The starting design is a 64-residue helical minibinder against MraZ, a transcriptional regulator from Actinomycetota.

Target: MFLGEHSHSLDAKGRLILPARFRDQLESAFVTSEVDGCLALWPPAEFEGRSQEMKAKWRGSTAERNQARVFFAGAVDASPDKQGRVAIPAPLRDFAHLSRDVAVTGAWDHVEIWDAATWQEKKRSGELGLAGDGSDSAVPSDSAVPSDASLPSDSSSGN

Starting design: SLMTIAEFLEQYLRERDERRARLIAEMTPEELENPDDVLEEAAPEGEIFHRQFQAHLAALEAAQ

Computed backbone of the complex, before any changes:
């Protein structure tokens, strides 16, 4: 189980140091392209399960088959070295538009690697959703009155 | 003869660990100071996995 958020940098060879709390669960790991434009690091059992889901897309729409093609074509063994570094191949870095700064986030059964700026945008969107920030309570909109009818002005002042 | 994805992964990981163990056993003392760099050059597992996995998927697709 992977939880939390970490800021990291890629080195000149496209490697990142895996957060220490993730290392025991990712002694072997596979990296893939993922939905929304991130990369995912999977333990072997979870990679097998995700692969079965992607294989099932072979029977779907053209868009689904192309997603499966990209997933399988890019999948590589990205097990960390003894220093805890994970090498991310250039095609996957290009897919996720990774610059030097990346976010490494826990996503329950896998770890995600995001470009840092992209992650801040996703994080902001998710935070708004969780906080319930849709508080423009649209009143029933079945009658938008046009315009600028003046108020009935009446009121009397009191005595 | 065609393995499931799970069987392929078990076999790949076993063979990878055997490759690494053989390389480590043959390293000089100088090489053992930086074994990760020696392993990456002699057995680049990202590329080995990619090639083997693609071949396995093609075989599964051909068998329909």
């Amino acid at each position: 189980m992977f939880l939390g958020e970490h800021s990291h940098s890629l080195d000149a060879k496209g490697r990142l140091i895996l957060p220490a709390r993730f290392r025991d669960q990712l002694e072997s790991a596979f990296v893939t392209s993922e939905v929304d434009g991130c990369l995912a690091l999977w333990p072997p059992a979870e990679f097998e399960g995700r692969s079965q889901e992607m294989k099932a897309k072979w029977r779907g729409s053209t868009a689904e088959r192309n997603q499966a093609r990209v997933f399988f074509a890019g999948a590589v063994d990205a097990s960390p070295d003894k220093q805890g570094r994970v090498a991310i191949p250039a095609p996957l870095r290009d897919f996720a538009h990774l610059s030097r700064d990346v976010a490494v986030t826990g996503a329950w059964d896998h770890v995600e690697i995001w470009d840092a700026a992209t992650w801040q945008e996703k994080k902001r969107s998710g935070e708004l959703g969780l906080a319930g920030d849709g508080s423009d309570s649209a009143v029933p909109s079945d009658s938008a009155v046009p315009s600028d009818a003046s108020l009935p002005s009446d009121s009397s002042s009191g005595n | 003869s065609l393995m499931t994805i799970a069987e392929f992964l078990e076999q790949y990981l076993r063979e990878r660990d055997e490759r690494r163990a053989r390389l480590i056993a043959e390293m000089t003392p100088e090489e053992l100071e930086n074994p990760d760099d020696v392993l990456e050059e002699a057995a680049p597992e990202g590329e080995i996995f990619h090639r083997q996995f693609q071949a396995h998927l093609a075989a599964l697709e051909a068998a329909q």

The binder rests mainly on helices 1 and 4. Its L9, Y12, F49 and F53 cover a hydrophobic patch formed by the target's F30, F47, F72 and A75. At the edge, binder R16 reaches the target loop bearing D77 and S79, while D36 on helix 3 lies against target D81 and K82. All structures and binding changes here come from computational prediction, with nothing measured in the lab. Each mutant is compared with the reference, the best design so far, and mutations always refer to the binder.

What does E45M do, given that this helix 4 glutamate sits near the like charge of target D77? It is predicted to be beneficial, and the mutant becomes the reference. Methionine lies against target D77 and S79, probably replacing electrostatic repulsion with useful packing.

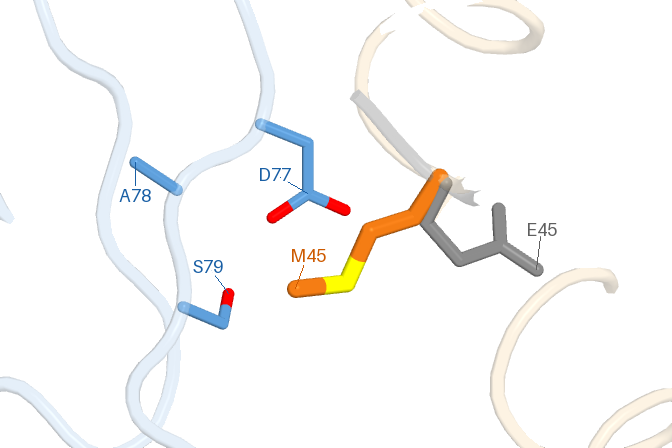
E45M beside target D77, A78 and S79, with the old side chain gray, the new one orange and target residues blue. The close-ups each come from a single predicted structure, whose polar contacts are dashed; the description keeps to bonds found in a majority of the models.

How do A6G, R16Q and E61D fare together? A6 touches target E48, E61 grazes target W58, and R16 forms a salt bridge with target D77 and hydrogen bonds to S28 and S79. The predicted effect is strongly deleterious. G6 makes a backbone hydrogen bond to target E48 and D61 still grazes W58, but Q16 holds nothing, and M45 loses its packing. The missing arginine is a likely cause, although glycine may also weaken helix 1.

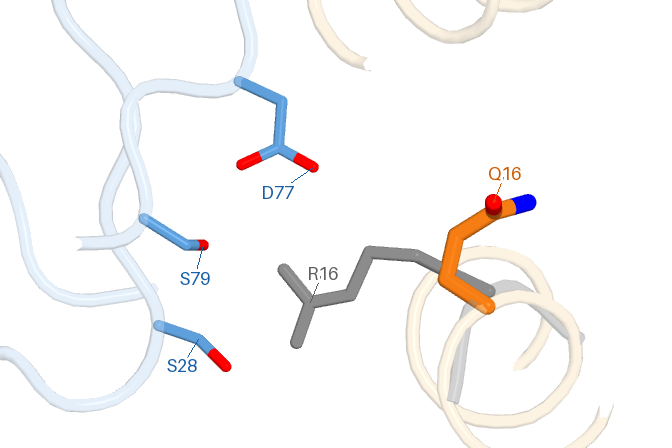
R16Q with target S28, D77 and S79.

What about P35A, E41D and A42R, at helix 3 positions with no lasting hold on the target? This mutant is predicted to be beneficial and takes over as the reference. The new residues make no lasting contact either, so their contacts cannot explain the gain. An effect on the shape of helix 3 is conceivable.

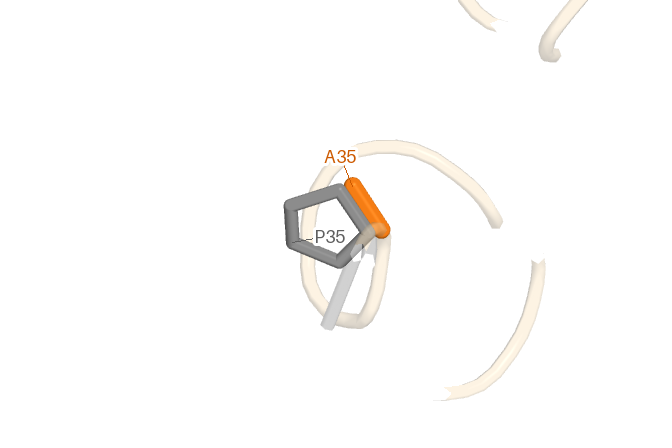
P35A, with no target residue near enough to draw.

What happens with D37Y and F49Y? In the reference, D37 forms salt bridges with target R15 and R85, and F49 nestles among target F30, F47, A75, V76 and D77. The pair is predicted to be strongly deleterious. Y37 gives up the salt bridges. Y49 keeps the same neighbors, but F53 leaves target F47 and Q54 loses its hydrogen bond to the target's F72 backbone. Lost charge pairing and a hydroxyl crowding the hydrophobic patch could both contribute.

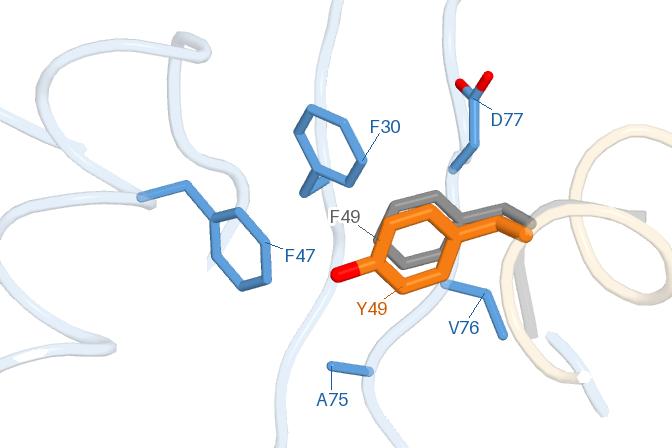
F49Y among target F30, F47, A75, V76 and D77.

Where do I5T, L9M and H50F lead? I5 rests against target E48 and S51, L9 against F30, F47 and E48, and H50 hydrogen-bonds to the target's A73 backbone. The prediction is strongly deleterious. T5 only brushes the target, M9 loses target E48, and F50 touches A73 without a hydrogen bond. A looser helix 1 may be responsible, but the mutations cannot be separated.

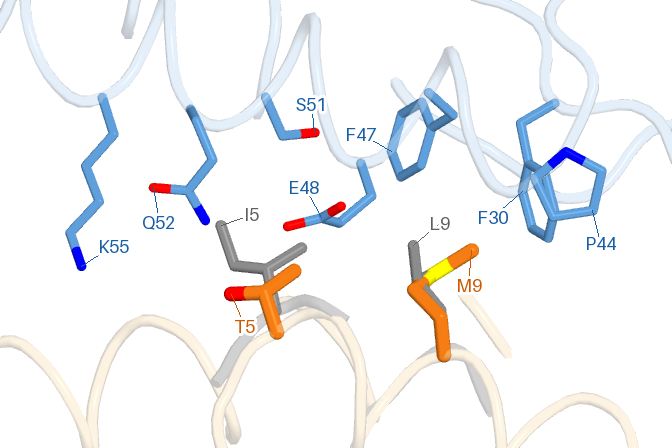
L9M and I5T near target F30, F47, E48 and S51.

How does H50Y fare alongside E31Q and L60Q? H50 has its bond to target A73, E31 on helix 2 has no target partner, and L60 skims target K55. This set is predicted to be deleterious. Neither glutamine engages the target, and Y50 leans on A73 without the bond. A large ring may fit poorly against this stretch of backbone.

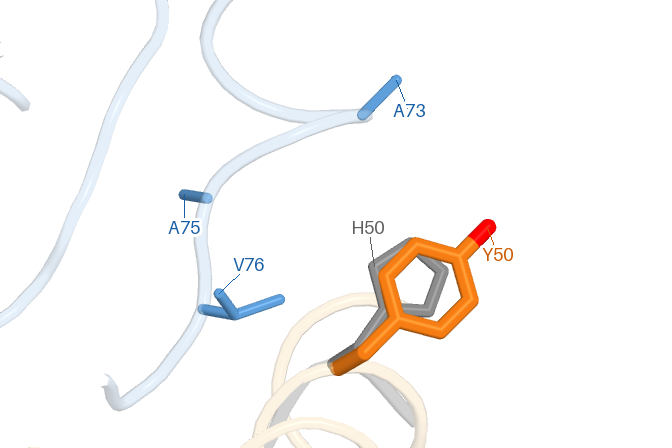
H50Y beside target A73, A75 and V76.

And H50N alone, replacing that same partner of target A73? It is predicted to be neutral, so the reference stands. Asparagine hydrogen-bonds to the target backbone at both A73 and A75. A small amide evidently fits, though added bonding need not bring a gain.

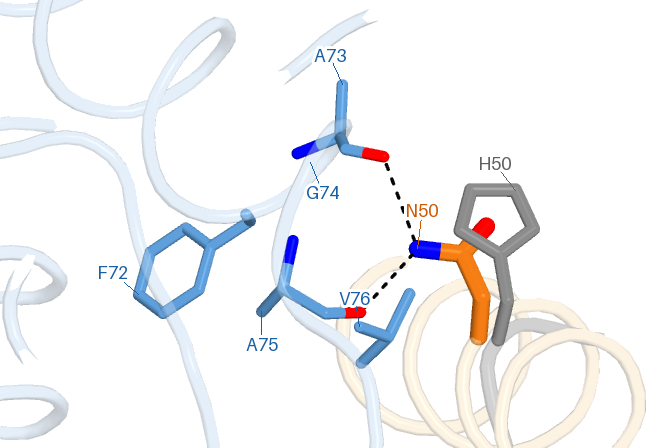
H50N along target residues F72 to V76.

What follows from M45H, F49Y and H50L, all on helix 4? M45 touches target D77 and S79, F49 sits in the hydrophobic patch, and H50 bonds to target A73. The mutant is predicted to be strongly deleterious. H45 loses target S79, Y49 loses F47, and L50 makes only glancing contact. Farther along, F53 releases target F47, while Q54 and L57 release F72. The F53 and Q54 losses also accompanied the earlier F49Y, suggesting that tyrosine disturbs the seating of this helix.

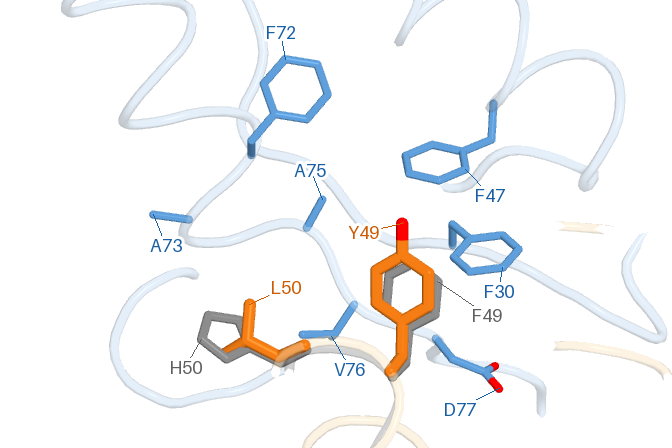
F49Y and H50L near target F30, F47, F72, A73 and D77.

What if A43D accompanies H50N? A43 lies in a loop without a target partner, and H50 still bonds to target A73. The combination is predicted to be beneficial and is carried forward as the reference. N50 now bonds to the target backbone at F72, A73 and A75. D43 makes no lasting contact, yet D36 gains a hydrogen bond to target Q83, and E40 a salt bridge with target R15. Since H50N alone was neutral, A43D or the pairing seems responsible, perhaps by repositioning helix 3.

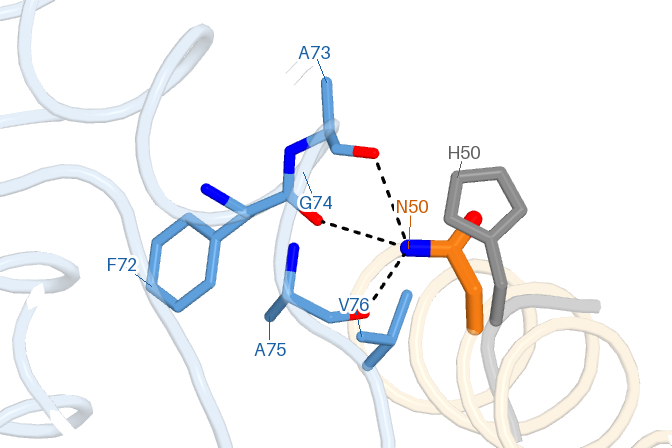
H50N with target F72, A73, G74, A75 and V76.

How do D36Y and M45A compare? D36 sits near the like charge of target D81 but hydrogen-bonds to K82 and Q83, while M45 covers target D77 and S79. The predicted result is strongly deleterious. Y36 retains only contact with target D81, and A45 only with D77. Any relief from repulsion appears to be outweighed by lost hydrogen bonds and packing.

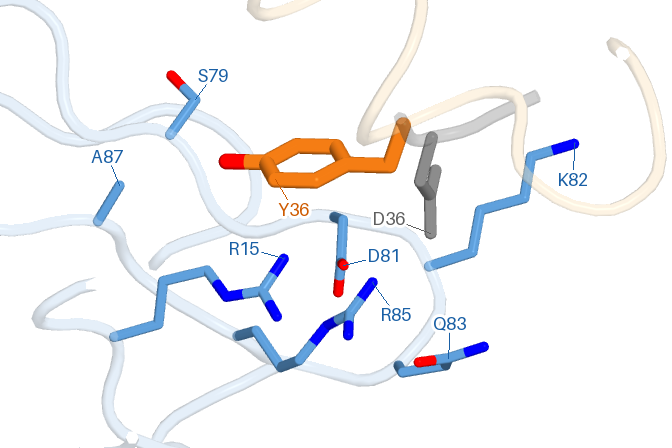
D36Y near target R15, D81, K82, Q83 and R85.

What does R16H do by itself, at the position linking target S28, D77 and S79? It is predicted to be strongly deleterious. Histidine merely grazes target D77. M45 loses target S79 and D36 its side-chain bond to Q83, although L57 picks up target W58. Shorter and mostly uncharged, histidine probably cannot reproduce arginine's polar network.

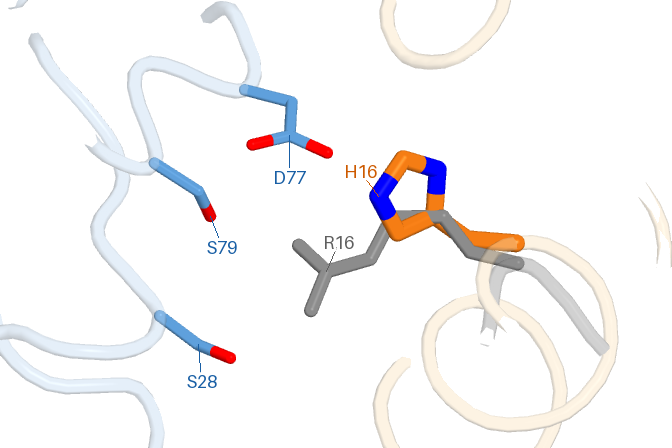
R16H with target S28, D77 and S79.

What of D37A and E40K? Both original acids pair with target R15, and D37 also with target R85. Together the mutations are predicted to be deleterious. Neither replacement holds the target. D36 finds a salt bridge with target R85 but leaves K82, and I5 slips off target S51. These target arginines seem to favor acidic partners, and lysine may be repelled.

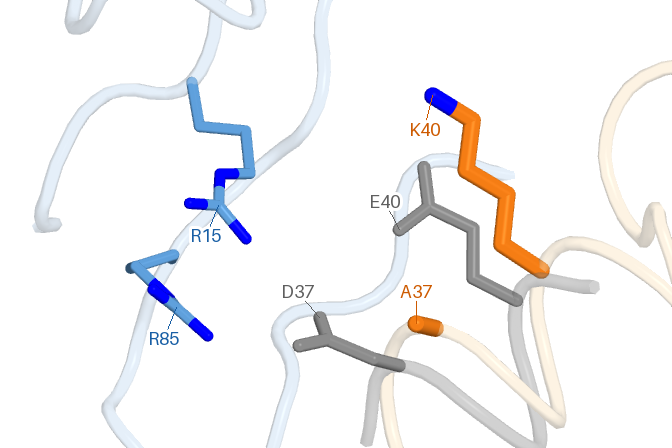
D37A and E40K with target R15 and R85.

How do E40V, N50H and L57Y turn out? E40 pairs with target R15, N50 bonds along the target backbone, and L57 touches target F72. The prediction here is strongly deleterious. Y57 adds contact with target W58, and E61 gains a salt bridge with target R69. However, H50 bonds only to target A73, V40 and D37 both lose target R15, and D36 loses a bond to Q83. The weakened grip of helix 3 plausibly outweighs the gains.

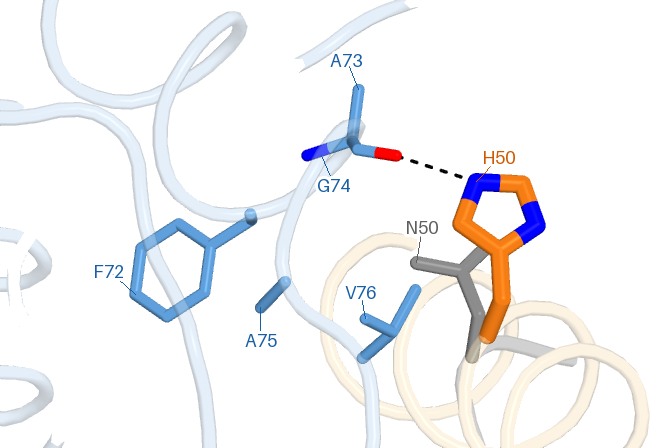
N50H along target residues F72 to V76.

What about I5L, exchanging one isomer for another against target E48 and S51? The change is predicted to be neutral and is not kept. Leucine retains target E48 and loses S51, suggesting some latitude at this end of helix 1.

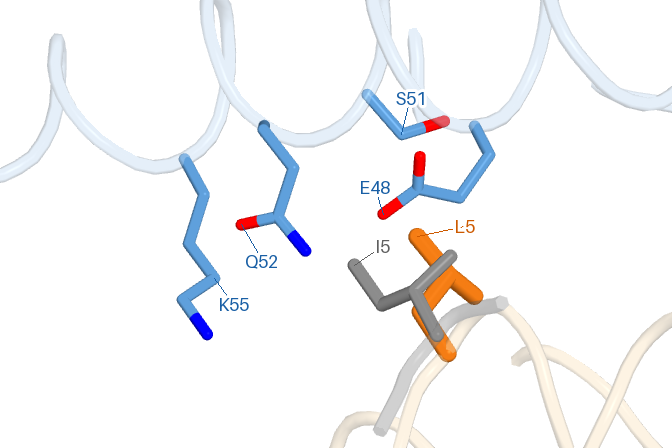
I5L near target E48, S51, Q52 and K55.

What comes of L9P, F49Q and F53Y? L9 and F49 share target F30 and F47, while F53 meets target F47 and F72. This mutant is predicted to be strongly deleterious. The model cannot place it reliably, so no new contacts can be read. Proline may break helix 1, and the other mutations bring polar groups to the hydrophobic patch.

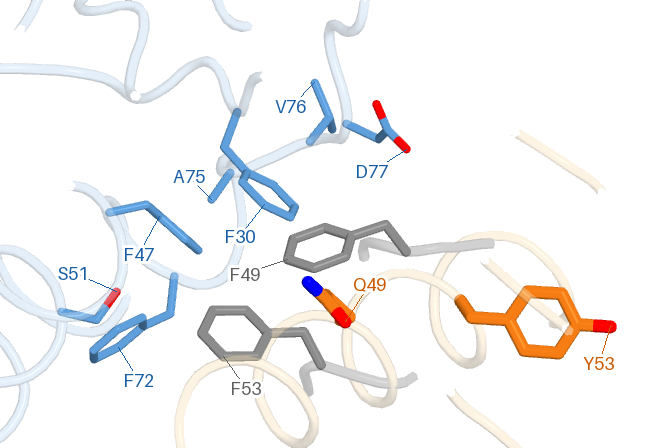
F49Q and F53Y with target residues including F30, F47 and F72.

How do R16K and F49R behave? R16 ties together target S28, D77 and S79, and F49 fills the neighboring patch. The pair is predicted to be strongly deleterious. Both new residues form salt bridges with target D77, and K16 keeps S79, but R49 abandons target F30 and F47. The binder shifts, with D36 losing its bonds to target Q83 and D37 losing R15. An extra charge pair apparently cannot replace the aromatic packing.

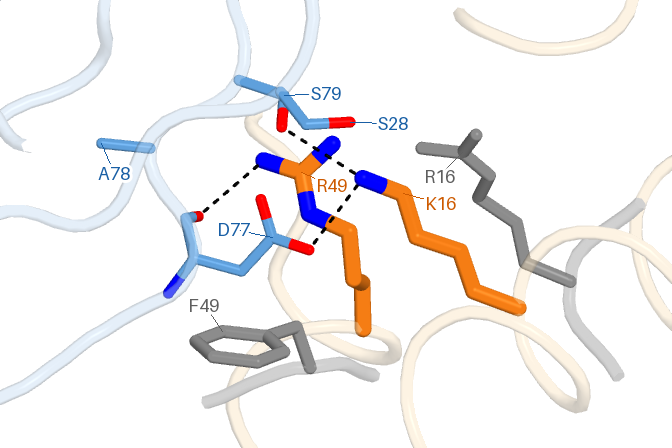
F49R and R16K near target S28, D77, A78 and S79, with the reference laid onto the mutant's pose.

What does L13W do where leucine touches target F30 and P44? It is predicted to be strongly deleterious. Tryptophan keeps both neighbors, and D36 loses a hydrogen bond to target Q83. The contacts explain little of so large an effect, though the bulky ring may disturb how the binder sits.

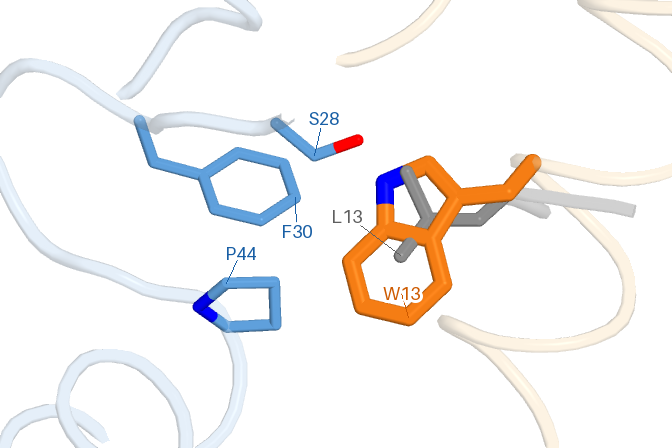
L13W near target S28, F30 and P44.

And N50S with Q64N? N50 bonds to the target backbone at F72, A73 and A75, while the terminal Q64 brushes target R59. The predicted effect is neutral, leaving the reference unchanged. N64 still brushes target R59, and S50 touches the target only lightly. Asparagine's hydrogen bonds thus appear dispensable, at least when another small polar residue takes its place.

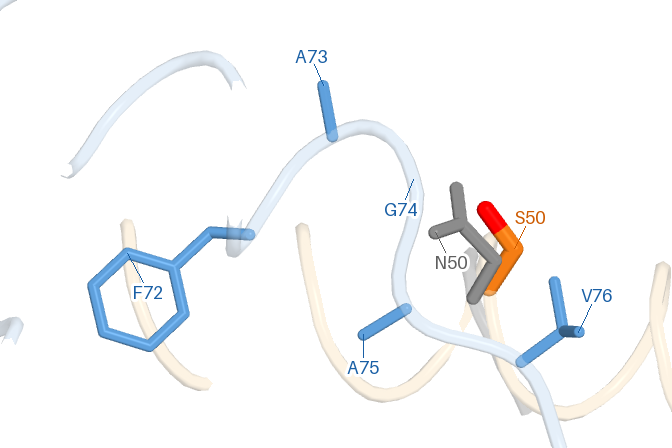
N50S beside target residues F72 to V76.

The best design carries P35A, E41D, A42R, A43D, E45M and H50N. It is predicted to be far better than the start, with a confidently modelled interface.

Final design: SLMTIAEFLEQYLRERDERRARLIAEMTPEELENADDVLEDRDPMGEIFNRQFQAHLAALEAAQ

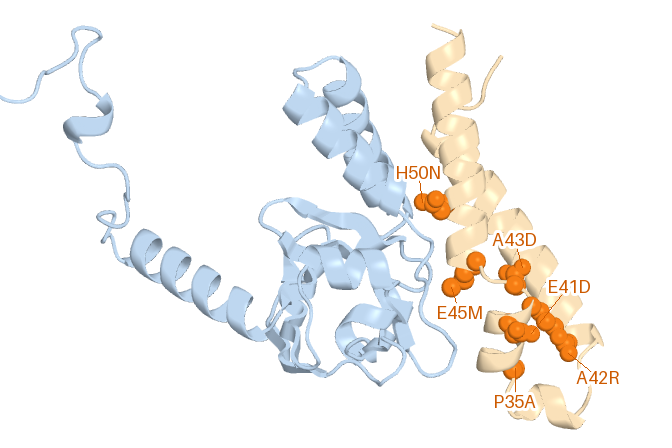
The final complex, with the target pale blue, the binder pale orange and side chains that differ from the start as orange spheres.

The predictions favor a binder that covers target F30, F47 and F72 with hydrophobic side chains: leucine at 9, 13 and 57, and phenylalanine at 49 and 53. Tryptophan at 13 fares badly by itself, and every replacement of F49 does so in combination. Position 5 accepts isoleucine or leucine.

Around that core, the predictions favor arginine at 16 to engage target S28, D77 and S79, and methionine over glutamate at 45. Small polar residues suit position 50, whereas bulky hydrophobic ones appear only in poorer mutants. On helix 3, they favor aspartate at 36 for the target's K82 and Q83, and acids at 37 and 40 facing target R15, with D37 also reaching R85. The changes to avoid are those that crowd the hydrophobic patch, bring polar groups into it, or strip the charged partners from its rim.